A minibinder against an MpsC domain protein

The starting design was a 63-residue helical minibinder that laid its first helix across a largely hydrophobic surface of its target, the Na+-translocating membrane potential-generating system MpsC domain-containing protein from the Terrabacteria group.

Target sequence: MKISIPTRGQRERELSQRIQGLYSNQLGHRPAKVICQLFDDSLAIVMEDSITPAEQLLVEQGQEDLAEQVRSGLDDAIEPNLKKLIEEVLEVKVLDLMGDATLKTGRSGIVVVLSQTPEVRNPDAIPKAKPKPSNGKNGNHSSSD

Starting binder: MSEKTEEELVELLVALTFLGASGGGKFSEEEYEQAYENFMNIYNSASPEAKKLFREIVEKLLQ

Modelled complex:
């Protein structure tokens, strides 16, 4: 038996499961659903029912701005672990994470910029945002000032 | 509520979230102690108004 490279769907499902566990362990609140989508050099993460009881209470009391600040603080603290998790599963580096939340609907989303397209068994299944030119020969760009 | 009280309340709620998770999760004893120390530092330095609002929120969460 040969261990093969995961499919895009297998990597996406592993990410979804492990991210759901990360948030459960770090916040004490398990998101009901985590959806991950790979495209080109990017990863989109959508989480549903990701709002902690404290945030939900604040929103219910009409203190939405305060709830947003709490969410921002939680996300900032989790970000290093989320980055490590993504890099471990996808075997590429994370260059940037950009996230936001919609507390009224209990959703949060993150767009991740990766160092390169993750390796998957069927690479044509990863949508590309635009054609990329072949460019391995730009070795003279710093020969002068 | 003043901007300072609001900031203190937010810090308290964030610290409480991580402290609560540290008691039931995969935290080491050192990580739990750090979360507890962080929470207590924030709480002890917070204004009486922020402490009062924080306790009211916690009380409702425990109902």
């Amino acid at each position: 038996m040969k261990i093969s490279i995961p499919t895009r769907g297998q990597r996406e499902r592993e990410l979804s499961q492990r991210i759901q566990g990360l948030y459960s362990n770090q916040l004490g609140h398990r998101p009901a659903k985590v959806i991950c989508q790979l495209f080109d050099d990017s990863l989109a993460i959508v989480m549903e029912d990701s709002i902690t009881p404290a945030e939900q209470l604040l929103v219910e009391q009409g203190q939405e701005d305060l709830a947003e600040q709490v969410r921002s603080g939680l996300d900032d603290a989790i970000e290093p672990n989320l980055k490590k998790l993504i890099e471990e599963v996808l075997e590429v580096k994370v260059l940037d994470l950009m996230g936001d939340a919609t507390l009224k609907t209990g959703r949060s989303g993150i767009v991740v910029v990766l160092s390169q397209t993750p390796e998957v068994r069927n690479p044509d299944a990863i949508p590309k945002a635009k054609p990329k030119p072949s460019n391995g020969k730009n070795g003279n760009h710093s020969s002068s000032d | 509520m003043s901007e300072k009280t609001e900031e203190e309340l937010v810090e308290l709620l964030v610290a409480l979230t991580f402290l609560g998770a540290s008691g039931g999760g995969k935290f080491s004893e050192e990580e739990y102690e750090q979360a507890y120390e962080n929470f207590m530092n924030i709480y002890n330095s917070a204004s009486p108004e922020a402490k009062k609002l924080f306790r009211e929120i916690v009380e409702k969460l425990l109902q």

Along that helix, binder Leu9, Val10, Leu13 and Val14 covered the target's Leu66, Gln69, Val70, Gly73 and Leu74. Binder Thr17, Phe18 and Ala21 continued over the target's Gln26, Leu27, Leu74 and Ala77. Binder Lys26, in the following loop, met target Asn25, and binder Leu61, in the third helix, rested on target Pro53, Ala54 and Leu57.

All structures and binding effects here were computed, not measured. Each mutant was built on the best design so far, the baseline, and compared with it. Swaps always refer to the binder.

The first mutant was E6W/L13R/T17L, all in the first helix. Glu6 had grazed the target's Leu66 and Gln69, Leu13 had touched its Val70, and Thr17 its Leu27 and Leu74. With these swaps, predicted affinity fell sharply, and no reliable pose emerged. Arginine's charge beside a hydrophobic valine was a plausible cause, though the added bulk at the other positions could also have mattered.

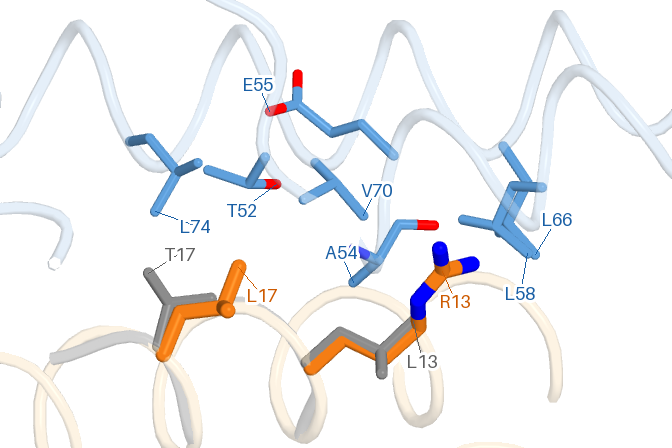
T17L and L13R overlaid on the baseline pose near target Leu58, Leu66, Val70 and Leu74, with old side chains gray, new ones orange and target residues blue. Dashes in these pictures mark polar contacts in a single prediction; some don't hold up in repeat predictions, and the text doesn't count them.

L9F replaced a leucine that lay against target Leu66. Here the swap kept predicted binding about steady. The ring reached target Leu58 as well as Leu66, and binder Met1 and Ile57 gained contacts, but binder Val14 lost target Val70. Gains and losses may have cancelled, and Leu9 stayed.

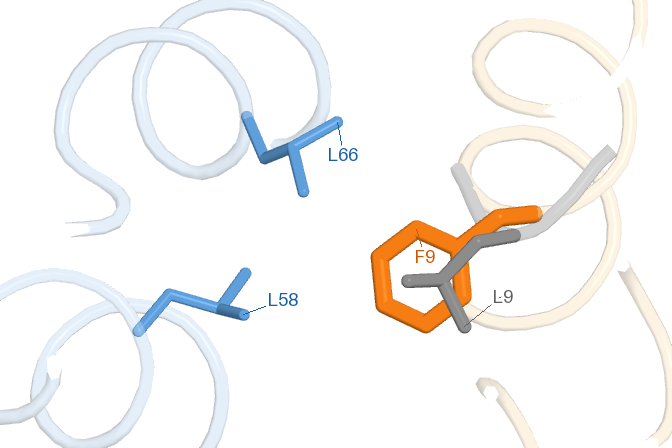
L9F with target Leu58 and Leu66.

In V10Q/V14I/L61M, Val10 had touched the target's Leu66, Gln69 and Val70, Val14 its Val70, Gly73 and Leu74, and Leu61 its Pro53, Ala54 and Leu57. The mutant appeared far worse at binding in the model and had no dependable pose. Enlarging both valines may have held the helices apart.

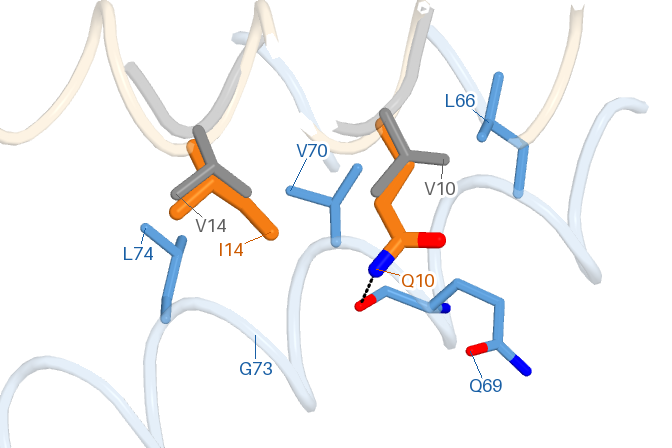
V14I and V10Q with target Leu66, Gln69, Val70, Gly73 and Leu74.

E6M/L13V/L61F changed the glutamate skirting target Leu66 and Gln69, the leucine on target Val70, and the leucine on target Pro53, Ala54 and Leu57. The computed outcome was a steep decline. The binder could not be placed with confidence, so no contacts identified the cause.

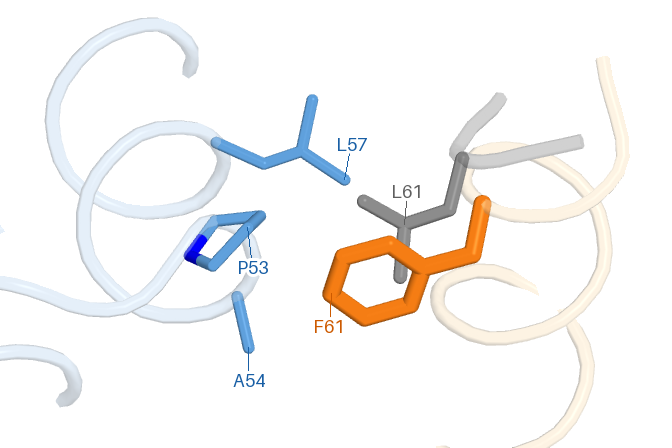
L61F with target Pro53, Ala54 and Leu57.

F18L removed a ring that spanned the target's Gln26, Leu27, Leu74 and Ala77. The swap was predicted to improve binding, and it entered the baseline. Leu18 touched only target Leu74 and Ala77. A smaller hydrophobic side chain perhaps let the helix seat more comfortably, despite covering less of the target.

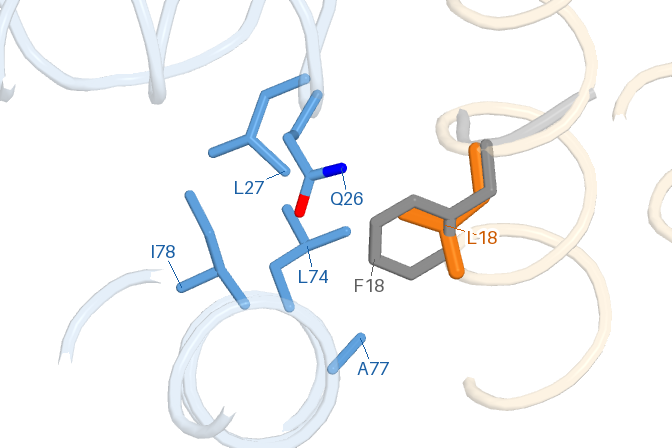
F18L with target Gln26, Leu27, Leu74, Ala77 and Ile78.

Next came M1E/L13V/F27W. Met1 had brushed target Leu66, Leu13 lay on target Val70, and the loop residue Phe27 now leaned on target Asn25 and Gln26. This form was predicted to grip about as tightly, and was not kept. Glu1 made no lasting contact, Val13 still reached target Val70, and Trp27 touched target Gln26 and hydrogen-bonded to the backbone of target Asn25. Valine at 13 was therefore tolerable, at least in this combination.

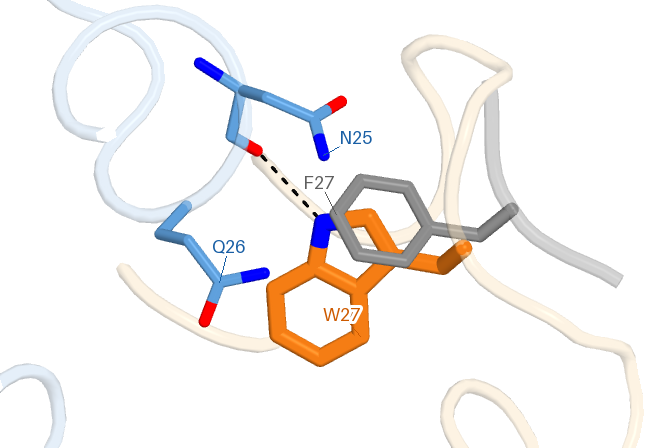
F27W with target Asn25 and Gln26.

M1Q/V10I/L13M altered the methionine near target Leu66, the valine on target Gln69 and Val70, and the leucine on target Val70. Modelled affinity dropped a long way. Gln1 had no stable contact, Ile10 added target Leu66, and Met13 retained target Val70. These contacts did not explain the drop, although crowding at position 10 was possible.

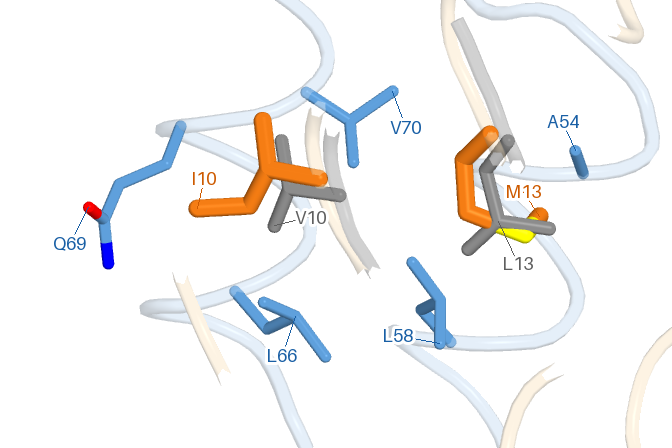
V10I and L13M with target Ala54, Leu58, Leu66, Gln69 and Val70.

In E6M/V14I/I57P, Glu6 had rested on target Leu66, Val14 on target Val70, Gly73 and Leu74, and Ile57 lightly on target Leu57 and Leu58. The swaps greatly lowered predicted binding and left the pose uncertain. Proline lacks the backbone hydrogen that a helix needs and may have disrupted the third helix, while Ile14 may have crowded the interface.

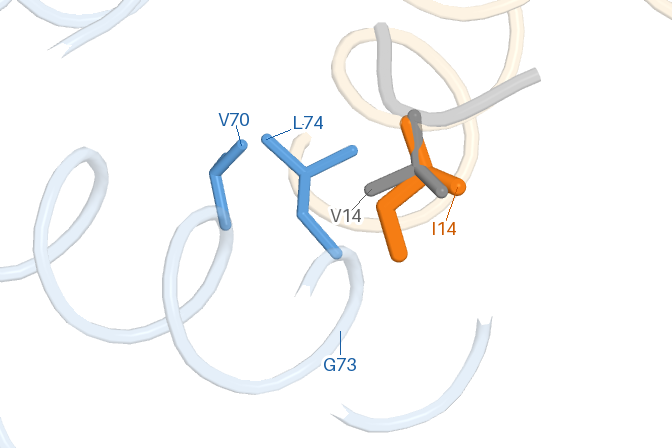
V14I with target Val70, Gly73 and Leu74.

V14L changed only the valine over target Val70, Gly73 and Leu74. In the model it left the binder much worse at binding, without a trustworthy pose. Glycine has no side chain, so a partner helix can approach closely there. Leucine was probably too long for that gap, a reading consistent with both Ile14 mutants.

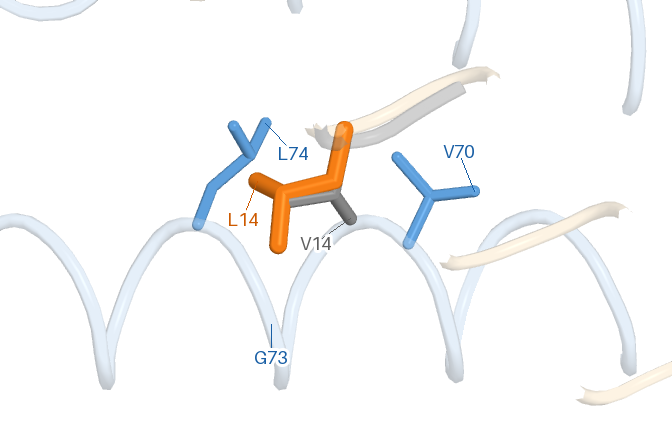
V14L with target Val70, Gly73 and Leu74.

L9R/L13M/F27R replaced residues that grazed target Leu66, lay on target Val70, and met target Asn25 and Gln26, respectively. The predicted result was a large decline, with no settled pose. Trading hydrophobic side chains for arginines may have been costly, but Met13 could not be excluded.

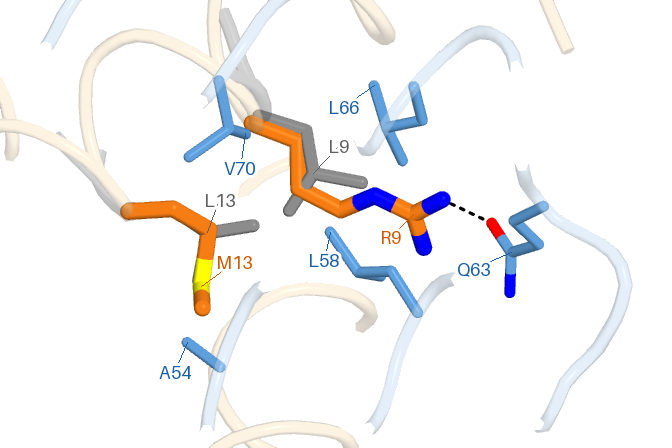
L13M and L9R with target Ala54, Leu58, Gln63, Leu66 and Val70.

In E6K/F27W/L61F, Glu6 had touched the target's Leu66, Phe27 its Asn25 and Gln26, and Leu61 its Pro53, Ala54 and Leu57. The mutant strongly reduced computed binding. Yet Lys6 formed a salt bridge with target Asp65, Trp27 hydrogen-bonded to the target's Asn25 backbone, and Phe61 kept the leucine's partners. The contacts offered no explanation. Trp27 had been tolerated earlier, so suspicion leaned toward Phe61, which had already appeared in a poor mutant.

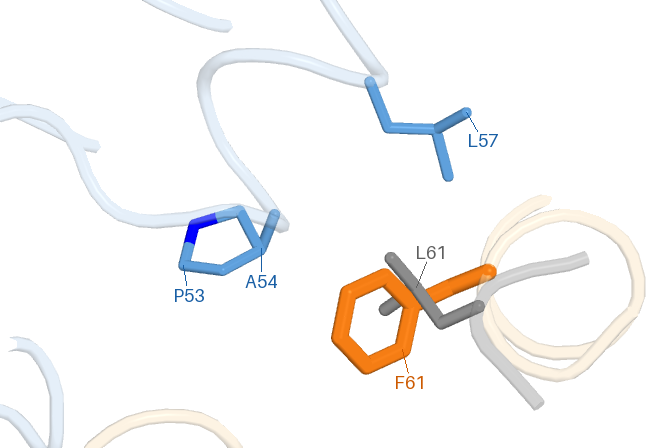
L61F beside target Pro53, Ala54 and Leu57.

V14A/K26N/K60Q changed the valine over target Val70, Gly73 and Leu74, the loop lysine on target Asn25, and a third-helix lysine barely reaching target Leu57 and Gln61. This form was expected to grip far less tightly, and its placement was unresolved. Alanine may have underfilled the central site, though the lysine swaps could have contributed.

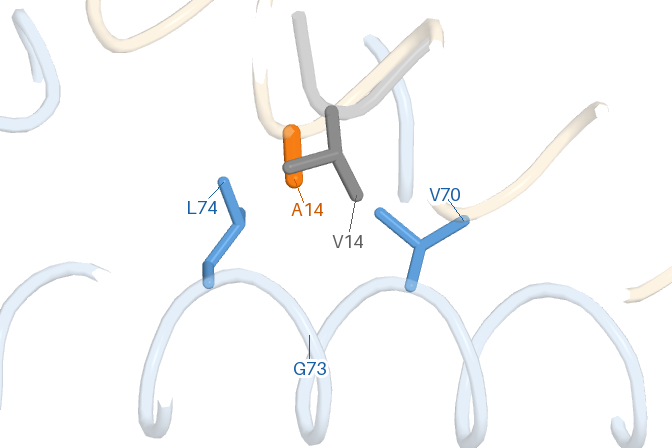
V14A with target Val70, Gly73 and Leu74.

In V10A/G25R/K51Q, only Val10 had made regular contact, with target Gln69 and Val70. Predicted affinity rose, and all three swaps joined the baseline. Ala10 touched only target Gln69, while Arg25 and Gln51 had no steady partners. Binder Glu6 now hydrogen-bonded to target Gln69 but also neared the like-charged target Asp65, and binder Leu61 lost target Pro53. A smaller residue at 10 may have let the helix settle closer, though its effect was not isolated.

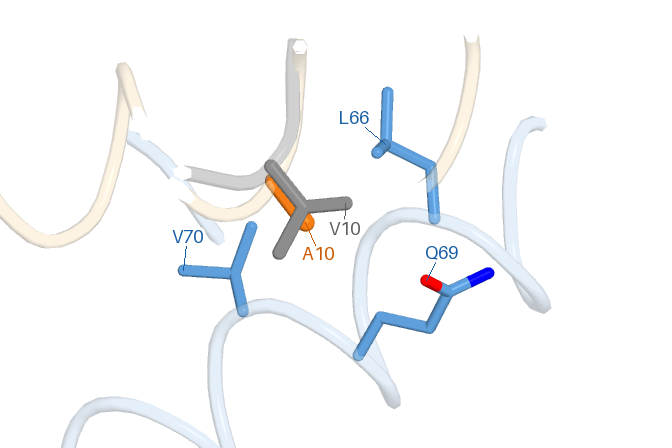
V10A with target Leu66, Gln69 and Val70.

E6D shortened the glutamate that lay on target Leu66, hydrogen-bonded to target Gln69 and sat near target Asp65. The swap lowered predicted binding severely, and no clear pose remained. Aspartate kept the unfavorable charge while probably losing the reach for those contacts, and it is also a poorer helix former.

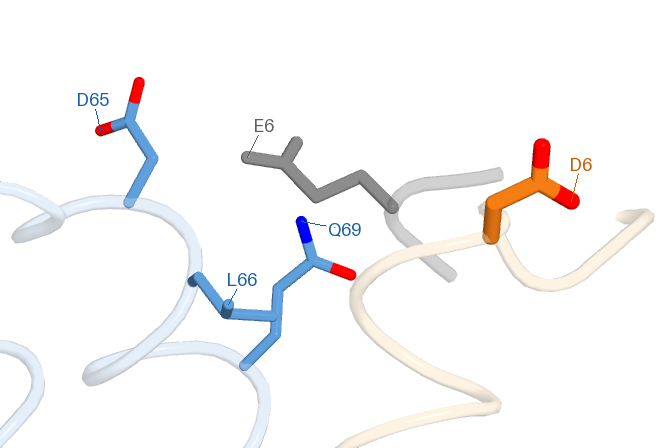
E6D overlaid on the baseline pose with target Asp65, Leu66 and Gln69.

E6R/K26G/L62E changed that same glutamate, the lysine on target Asn25, and a leucine with no regular target contact. The mutant appeared better at binding in the model and became the baseline. Arg6 lay along target Asp65, Leu66 and Gln69, while Gly26 and Glu62 made no lasting contact. Binder Ala10 reached target Val70, and binder Arg25 gained a backbone hydrogen bond to target Asn25. Relief of charge repulsion and a more flexible loop were both plausible contributors. Positive charge at 6 was no guarantee, as the Lys6 mutant had shown.

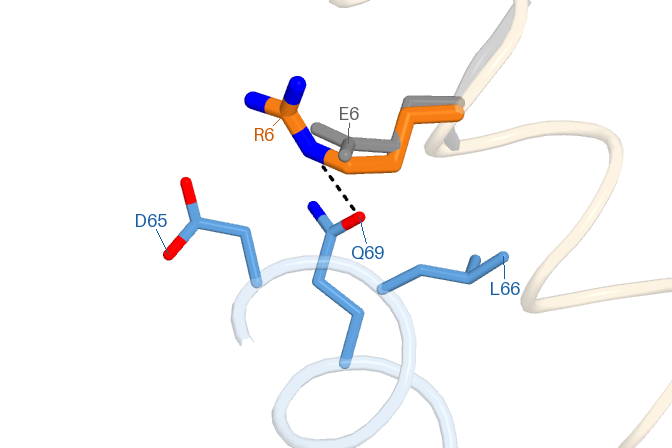
E6R with target Asp65, Leu66 and Gln69.

In E7D/L13K/A21S, Glu7 had skimmed target Gln69, Leu13 had covered target Val70, and Ala21 had sat against target Gln26 and Leu27. Computed binding declined heavily, with no credible pose. As with Arg13, a charge facing target Val70 was a likely problem, though aspartate and serine could also have weakened the helix.

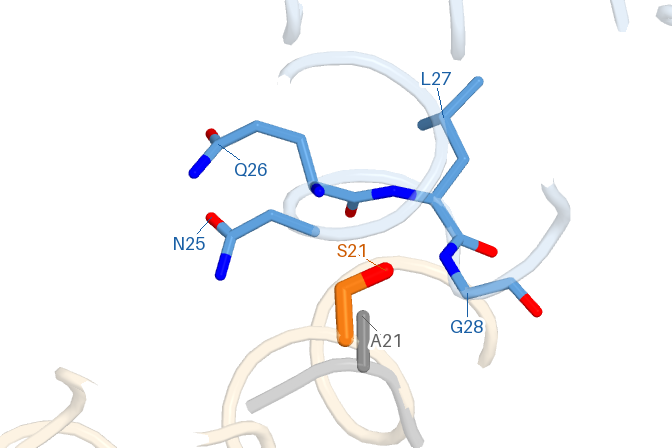
A21S overlaid on the baseline pose with target Asn25, Gln26, Leu27 and Gly28.

V14A, now by itself, trimmed the valine over target Val70, Gly73 and Leu74. It reduced predicted binding. Ala14 kept target Gly73 and Leu74 but lost Val70, and the backbone hydrogen bond of binder Arg25 disappeared. Together with the leucine result, this suggested a site sized for valine.

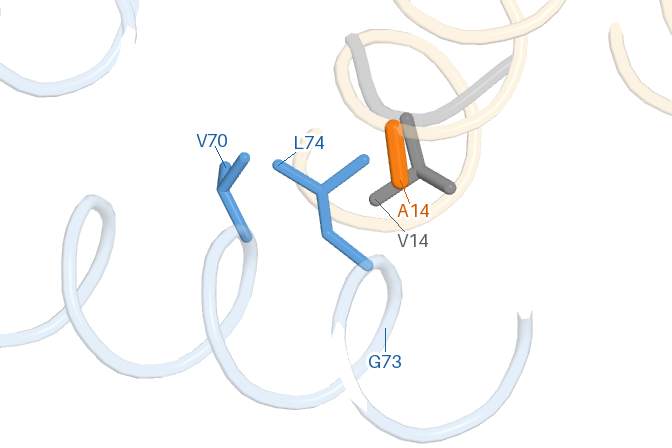
V14A beside target Val70, Gly73 and Leu74.

In R6I/A21K/F27L, Arg6 had touched the target's Asp65, Leu66 and Gln69, Ala21 its Gln26 and Leu27, and Phe27 its Asn25. This form was predicted to grip less tightly. Ile6 retained only target Leu66, Lys21 and Leu27 of the binder made no steady contact, and binder Arg25 lost its hydrogen bond. Thinner contact at both ends of the interface probably accounted for the decline.

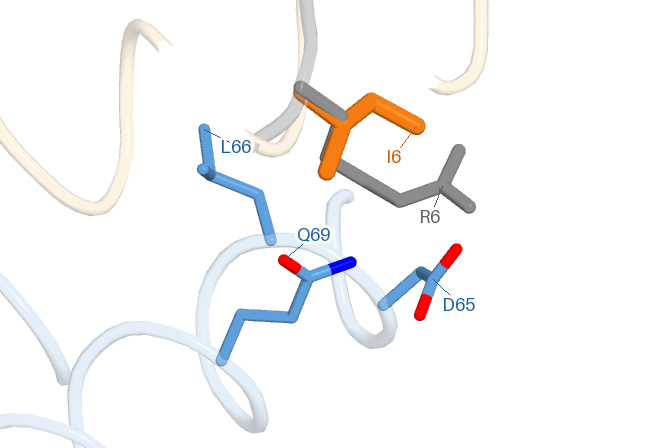
R6I with target Asp65, Leu66 and Gln69.

The best design overall carried E6R/V10A/F18L/G25R/K26G/K51Q/L62E. It was predicted to bind far better than the start, with a confidently modelled interface.

Final binder: MSEKTREELAELLVALTLLGASGGRGFSEEEYEQAYENFMNIYNSASPEAQKLFREIVEKLEQ

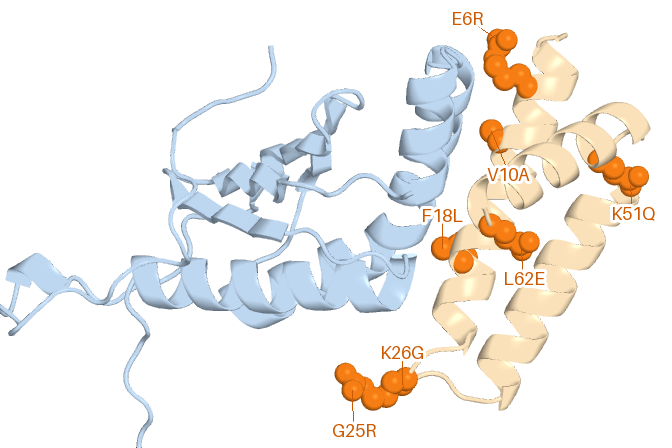
The whole final complex, with the target pale blue, the binder pale orange and side chains that differ from the start as orange spheres.

The predictions favored a closely seated first helix with modest side chains. The firmest evidence, from single swaps, was for valine at binder position 14, over target Val70, Gly73 and Leu74, and for leucine over phenylalanine at 18, by target Ala77. Position 9 accepted leucine or phenylalanine against target Leu66. Combined swaps pointed to alanine at 10, leucine or valine at 13 against target Val70, and arginine at 6 along target Asp65, Leu66 and Gln69. The best design also kept Thr17 and Ala21 against target Leu27, Arg25 and Phe27 at target Asn25, and Leu61 on target Ala54 and Leu57.

The predictions argued against enlarging or shrinking Val14 and against aspartate at 6. Less directly, they disfavored charge at 9 or 13, larger residues at 10, 21 or 61, and proline in the third helix. On this target, fit seemed to matter more than added contact.